Interviewer: The surface this minibinder covers is a face of strands and neighbouring loops on an immunoglobulin domain-containing protein from Alosa alosa.

The target sequence is MFLVLFLMSFGTFHVHSVLSKPEQVTAYEGDTVTLHSRGNTTWTLSRIQWAIFQNDTLIATYQTGDLETDLIWSYKGRLTLNTTTGDLQIKNVTRKDNKSYSVLLMDNNNDQYNHDIQLNVRGETGPRS

The starting binder is VSEAIEAALAALRRARRRLEARYDRALRGHDGDGDADEIRRLRREINRLRFEIHELVLKRRRQ

This is the structural model for those sequences.
């Protein structure tokens, strides 16, 4: 495990760190995939923020009766956010969804939690079609 | 007004990158329990900055 040394160089750490730390989720093109927040199930969530980790691109947010899932056009119509669990469902995934996702949760007591997920979308029909 | 939001975003992102660099170094040099406490503290501080950044991004979008 030599991953930490490369994180500082040129993003080669990204590949190794993602494999060793973030949860890995595999899906196939056309699938509906659920990204689990892994938050404390006893929390009453007051805020949920899902973003693409690399550039802080927000794709789904919830705060106090304000649910937004159409923030980014490439995800428009494909996202469902469970505001009780913080889980994010992505419908009809493609290889363009192969990204590192991050969720930030806040409960009613301003306690915070984060979880990172690498989504790996494989295309059975891509190289062979 | 939007210039103030962009300046704040740039400052917050710089601060987050500095904390992320400290976090990565703490992970590399971690040998004892003291480093574990620092790692947890840094992660919490990074997440606080991420919430602030995300709030400004949403505020910018509403303009």
């Amino acid at each position: 495990m030599f991953l930490v040394l490369f994180l500082m160089s040129f993003g080669t750490f990204h590949v190794h760190s993602v494999l060793s730390k973030p949860e890995q989720v595999t899906a196939y093109e056309g699938d509906t995939v659920t990204l689990h927040s892994r938050g404390n199930t006893t929390w009453t969530l007051s805020r949920i923020q899902w973003a693409i980790f690399q550039n802080d691109t927000l794709i789904a947010t919830y705060q106090t009766g304000d649910l937004e899932t159409d923030l980014i056009w490439s995800y428009k119509g494909r996202l469902t956010l469970n505001t009780t669990t913080g889980d994010l469902q992505i419908k009809n995934v493609t290889r363009k969804d192969n990204k590192s996702y991050s969720v930030l949760l806040m409960d009613n007591n301003n306690d915070q939690y984060n979880h990172d997920i690498q989504l790996n979308v494989r295309g059975e029909t891509g190289p062979r079609s | 007004v939007s210039e103030a939001i962009e300046a704040a975003l740039a400052a917050l992102r710089r601060a987050r990158r500095r904390l992320e660099a400290r976090y990565d170094r703490a992970l590399r040099g971690h040998d004892g329990d003291g480093d574990a406490d620092e790692i947890r503290r840094l992660r919490r501080e990074i997440n606080r900055l991420r919430f602030e950044i995300h709030e400004l991004v949403l505020k910018r979008r509403r303009q």

How do they meet?

Designer: Mostly through the binder's second helix, which lies across target Q49, L58, L104 and M106. The first helix reaches target D56. All structures here are computed, and every effect comes from a model's scoring of the interface rather than a measurement.

Interviewer: What does R13N do?

Designer: Predicted binding is improved, and this mutant becomes the template. R13, in the first helix, forms a salt bridge with target D56, whereas asparagine has no steady partner. The pose shifts and binder R50 and H54 engage D56 instead, so the gain may come from that rearrangement.

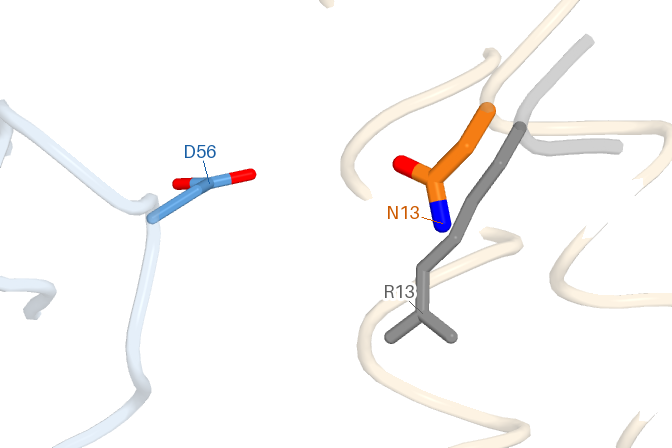
R13N near target D56, with the old side chain gray, the new one orange and target residues blue. Only one of the repeated predictions is pictured each time, with dashes for its possible hydrogen bonds; the discussion ignores those that don't recur across predictions.

Interviewer: And D24R+R50K+E55D+R61Q?

Designer: Predicted affinity is higher, so all four carry forward. In a shifted pose, binder position 24 leaves target V15, and K50 stays against target L104 without arginine's bonds to D56 and S102. Binder D55 keeps the salt bridge to target R47 and adds a hydrogen bond to Q49. Binder Q61 bonds to the backbone of target L58 rather than D70 and L71. No edit can be credited alone.

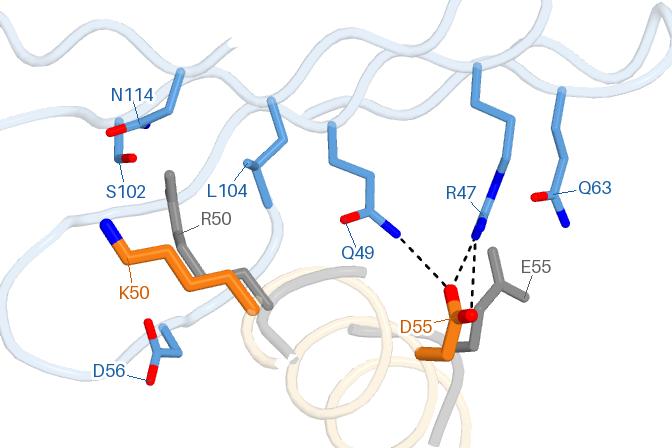
R50K and E55D, with target R47, Q49, D56 and L104.

Interviewer: What about R48A?

Designer: Predicted binding is unchanged, and the template stays. The pose moves, but this second-helix position still hydrogen-bonds to target Q112 through the backbone, which plausibly makes the arginine side chain dispensable.

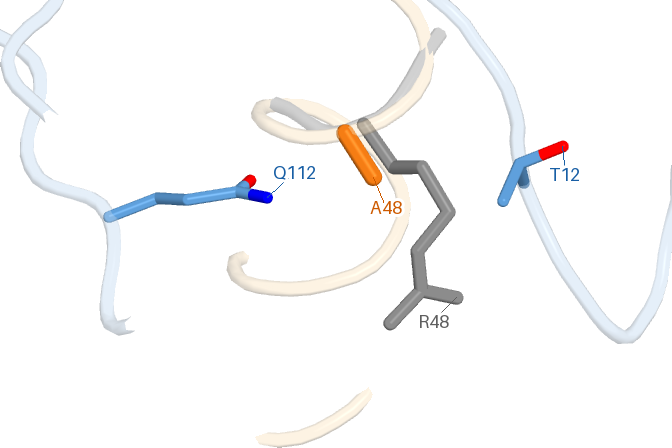
R48A, with target T12 and Q112.

Interviewer: How does R44E+N47A+K50E+L58I fare?

Designer: It is far inferior by the score, and the model cannot place it reliably. In the template, binder R44 grazes target Q112, N47 and K50 rest on target L104, and binder L58 meets target L58, T61 and L71. Two charge reversals and altered packing arrive together, so the cause is unresolved.

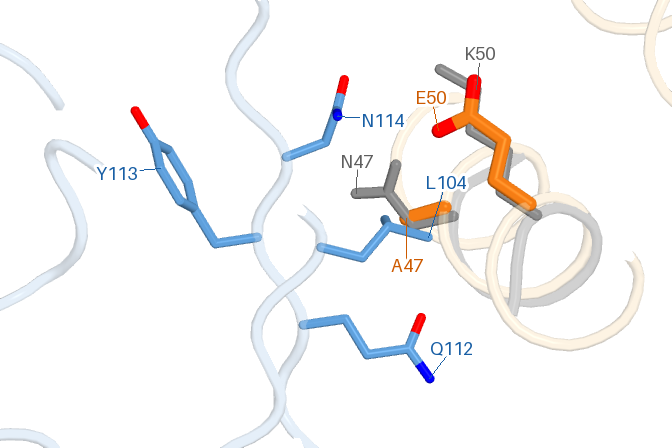
N47A and K50E, with target L104, Q112 and N114.

Interviewer: What happens with L27T+N47S+K50N+H54L?

Designer: Predicted affinity is much lower, with no trustworthy pose. Binder L27 has no stable contact to lose, but N47 and K50 cover target L104, and H54 hydrogen-bonds to target Q49 and D56. Leucine cannot make those bonds, though that is only one possible cause.

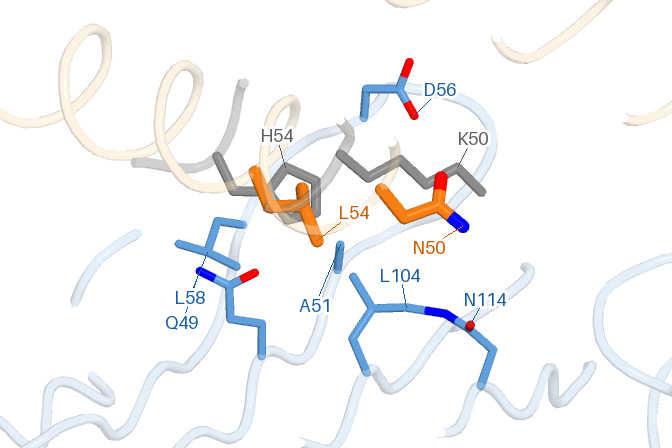
H54L and K50N, with target Q49, D56 and L104.

Interviewer: And F51K+H54W+D55E+R62A?

Designer: Predicted binding is sharply reduced, and the placement is uncertain. The edits put a charge where binder F51 lies on target L104 and M106, enlarge H54, lengthen the acid facing target R47, and remove binder R62's salt bridge to target E68. Their effects cannot be separated.

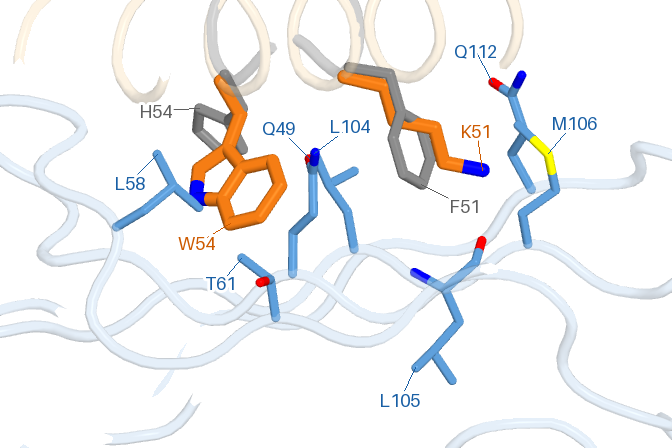
H54W and F51K, with target Q49, L104 and M106.

Interviewer: What does R62K give?

Designer: A mutant that is superior by the score and becomes the template. Near the end of the second helix, lysine pairs with target E68 just as arginine does. The positive charge suits that partner, but the contacts do not explain the gain.

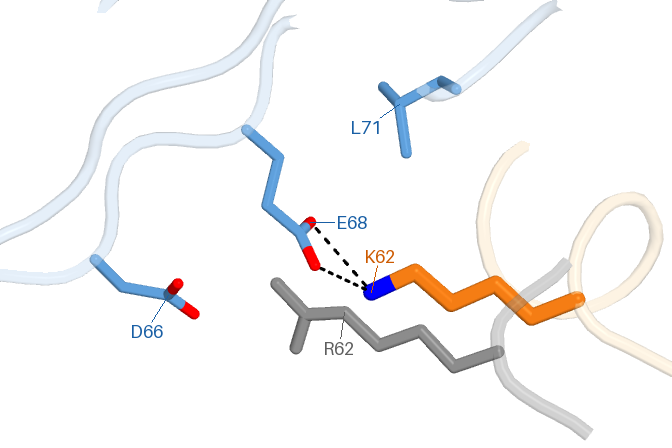
R62K, with target D66, E68 and L71.

Interviewer: How about I53V?

Designer: Predicted affinity falls steeply, and no dependable pose emerges. Binder I53 only brushes target D56, so its contacts offer little explanation. It might support the binder's own helical packing, but that is a guess.

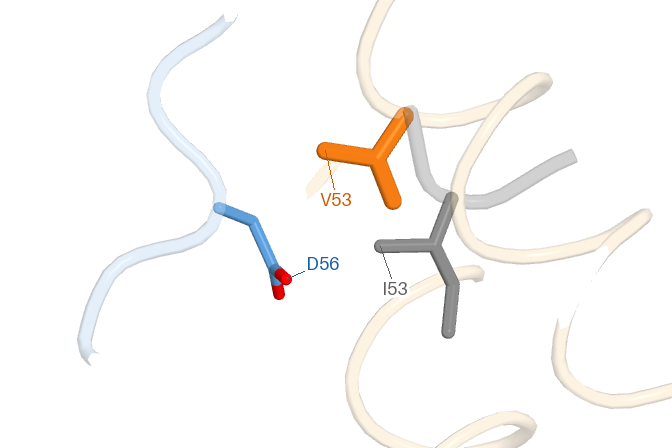
I53V beside target D56.

Interviewer: What is the effect of F51S?

Designer: Predicted binding is greatly reduced. The binder's phenyl ring lies among target R47, Q49, L104, L105, M106 and Q112. Serine offers only a hydrogen bond to R47, and binder K50 and H54 also lose hold of target L104. A small polar group apparently cannot replace that broad nonpolar cover.

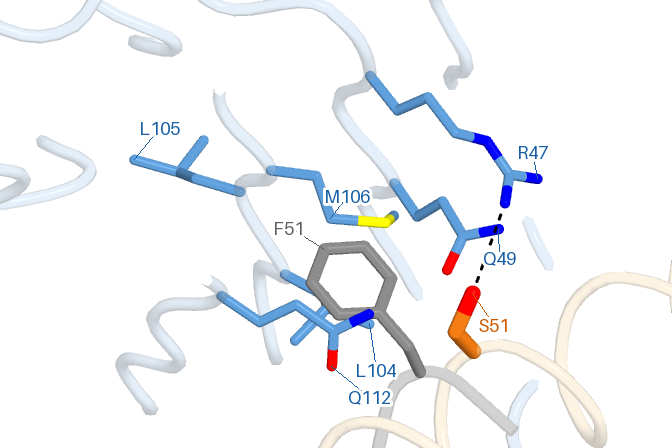
F51S, with target R47, L104 and M106.

Interviewer: And D55V?

Designer: By the score, it is far inferior. The binder's aspartate makes a salt bridge with target R47 and a hydrogen bond with Q49, while valine hardly reaches either. Binder K50 also loses target L104 and N114. This polar spot seems poorly served by a hydrocarbon.

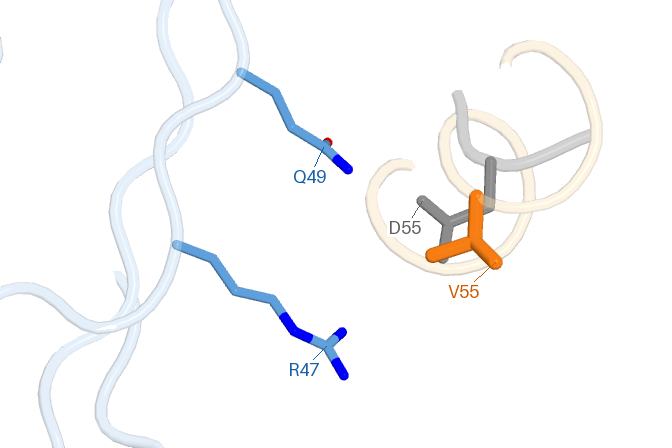
D55V, with target R47 and Q49.

Interviewer: What comes of R17Q+E20Q+R48K+D55Q?

Designer: Much lower predicted affinity. Binder positions 17 and 20, in the first helix, have no lasting target contact before or after, and K48 retains the backbone bond to target Q112. Binder Q55 hydrogen-bonds to target R47 and Q49 but cannot form the salt bridge. The lost charge is a likely cause, consistent with D55V, although it is not isolated here.

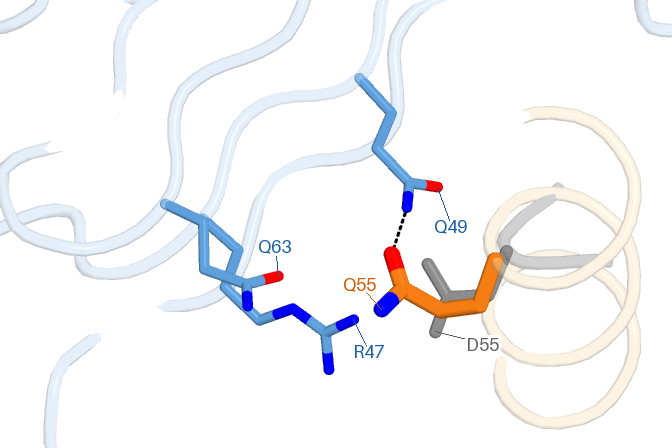
D55Q, with target R47, Q49 and Q63.

Interviewer: How does F51L compare with the template?

Designer: Predicted binding is heavily reduced. Leucine still touches target L104 and M106 but gives up R47, Q49, L105 and Q112. A new salt bridge from binder R16 to target D56 does not make up for it. Together with serine, this suggests the site needs the ring's size and flat shape as well as its nonpolar character.

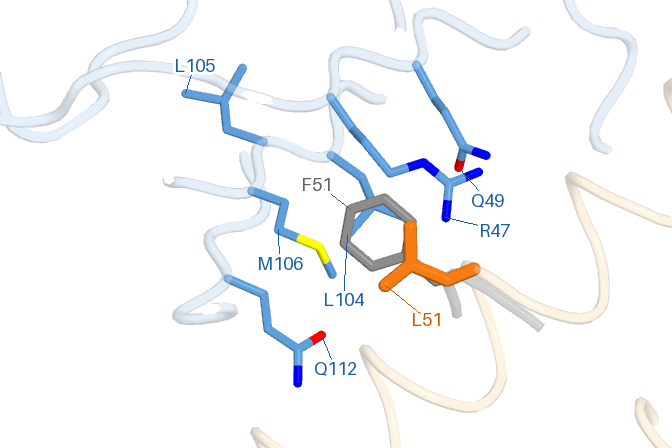
F51L, with target Q49, L104, M106 and Q112.

Interviewer: And Q61F?

Designer: It is inferior by the score. Glutamine's hydrogen bond to the backbone of target L58 gives way to ring packing against target E68 and L71. The pose shifts and adds some packing elsewhere, but binder R48 and K50 lose their bonds to target Q112 and N114, and F51 leaves target L105. The ring may gain local contact at the expense of the overall fit.

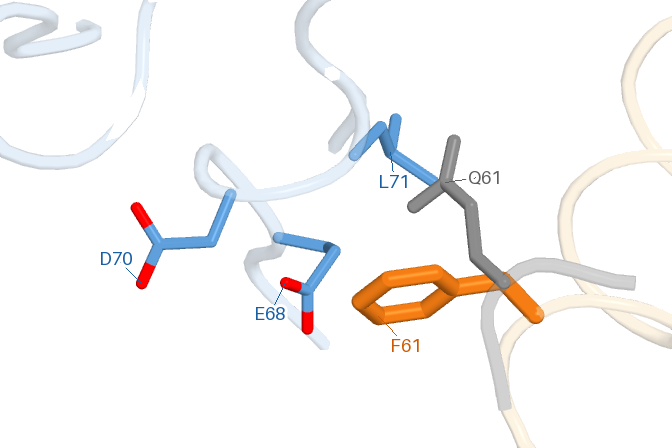
Q61F, with target E68, D70 and L71.

Interviewer: What does R17T do?

Designer: It leaves predicted binding essentially unchanged, so the template is kept. Binder R17 has no regular partner, and threonine merely skims target H14. Binder R16 gains a salt bridge to target D56 without evident benefit. Position 17 looks peripheral.

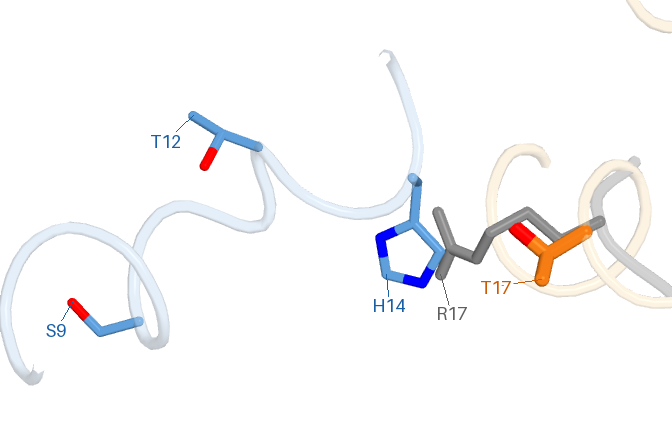
R17T, with target S9, T12 and H14.

Interviewer: What about H54Y?

Designer: Predicted affinity is far lower. Tyrosine still lies against target Q49, L58 and L104 and reaches A51, but histidine's hydrogen bonds to target Q49 and D56 disappear. The pose shifts, and binder K50 loses target L104 and N114. Histidine's compact ring, able to donate and accept hydrogen bonds, probably suits this partly polar site better.

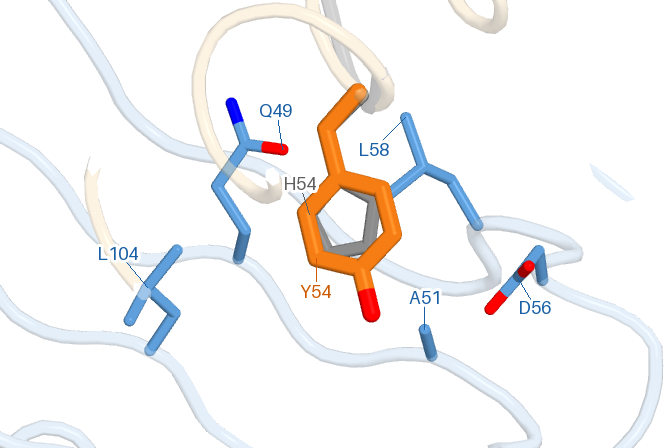
H54Y, with target Q49, A51, D56 and L58.

Interviewer: And N47L?

Designer: Predicted binding is improved, making this the template. The binder's asparagine rests on target L104 and Q112, whereas leucine contacts L19, Q112, Y113 and N114. Binder E20 and Y23 now meet target V18, and binder R43 replaces K50 in bonding to target N114. The nonpolar side chain likely helps bring the target loop carrying V18 and L19 into the interface.

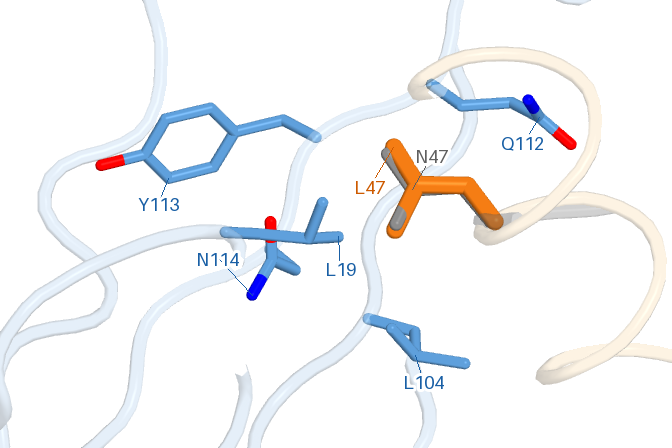
N47L, with target L19, Q112, Y113 and N114.

Interviewer: Which design is best overall?

Designer: The one carrying R13N+D24R+N47L+R50K+E55D+R61Q+R62K. It is far superior to the start by the score, and its predicted interface is confident.

Its sequence is VSEAIEAALAALNRARRRLEARYRRALRGHDGDGDADEIRRLRREILRLKFEIHDLVLKRQKQ

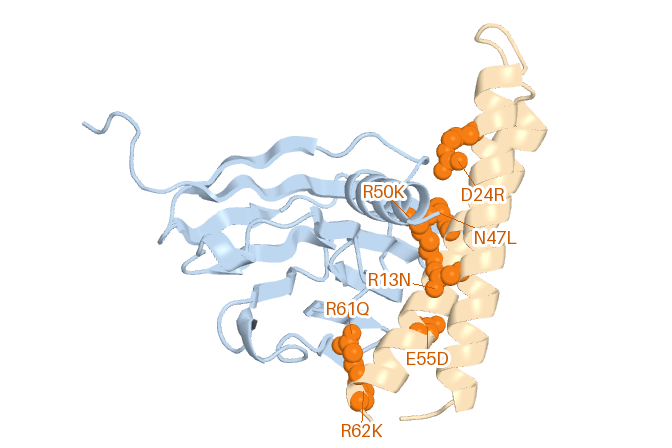
The final complex, with the target pale blue, the binder pale orange and side chains that differ from the start as orange spheres.

Interviewer: So what does this target want from a binder?

Designer: The predictions favor a helix centred on three residues: F51 spread over target L104 and M106, H54 bonding to target Q49 and D56, and a negative charge at 55 facing target R47. On one side, they favor leucine at binder 47, against target L19 and Y113. On the other, binder L58 covers target L58 and L71, glutamine at 61 reaches the target backbone, and lysine at 62 pairs with target E68. Binder positions 17 and 48 each tolerate a smaller residue.

The predictions argue against shrinking F51, neutralizing D55, putting tyrosine at 54 or phenylalanine at 61, and trimming I53 to valine, however little it touches the target.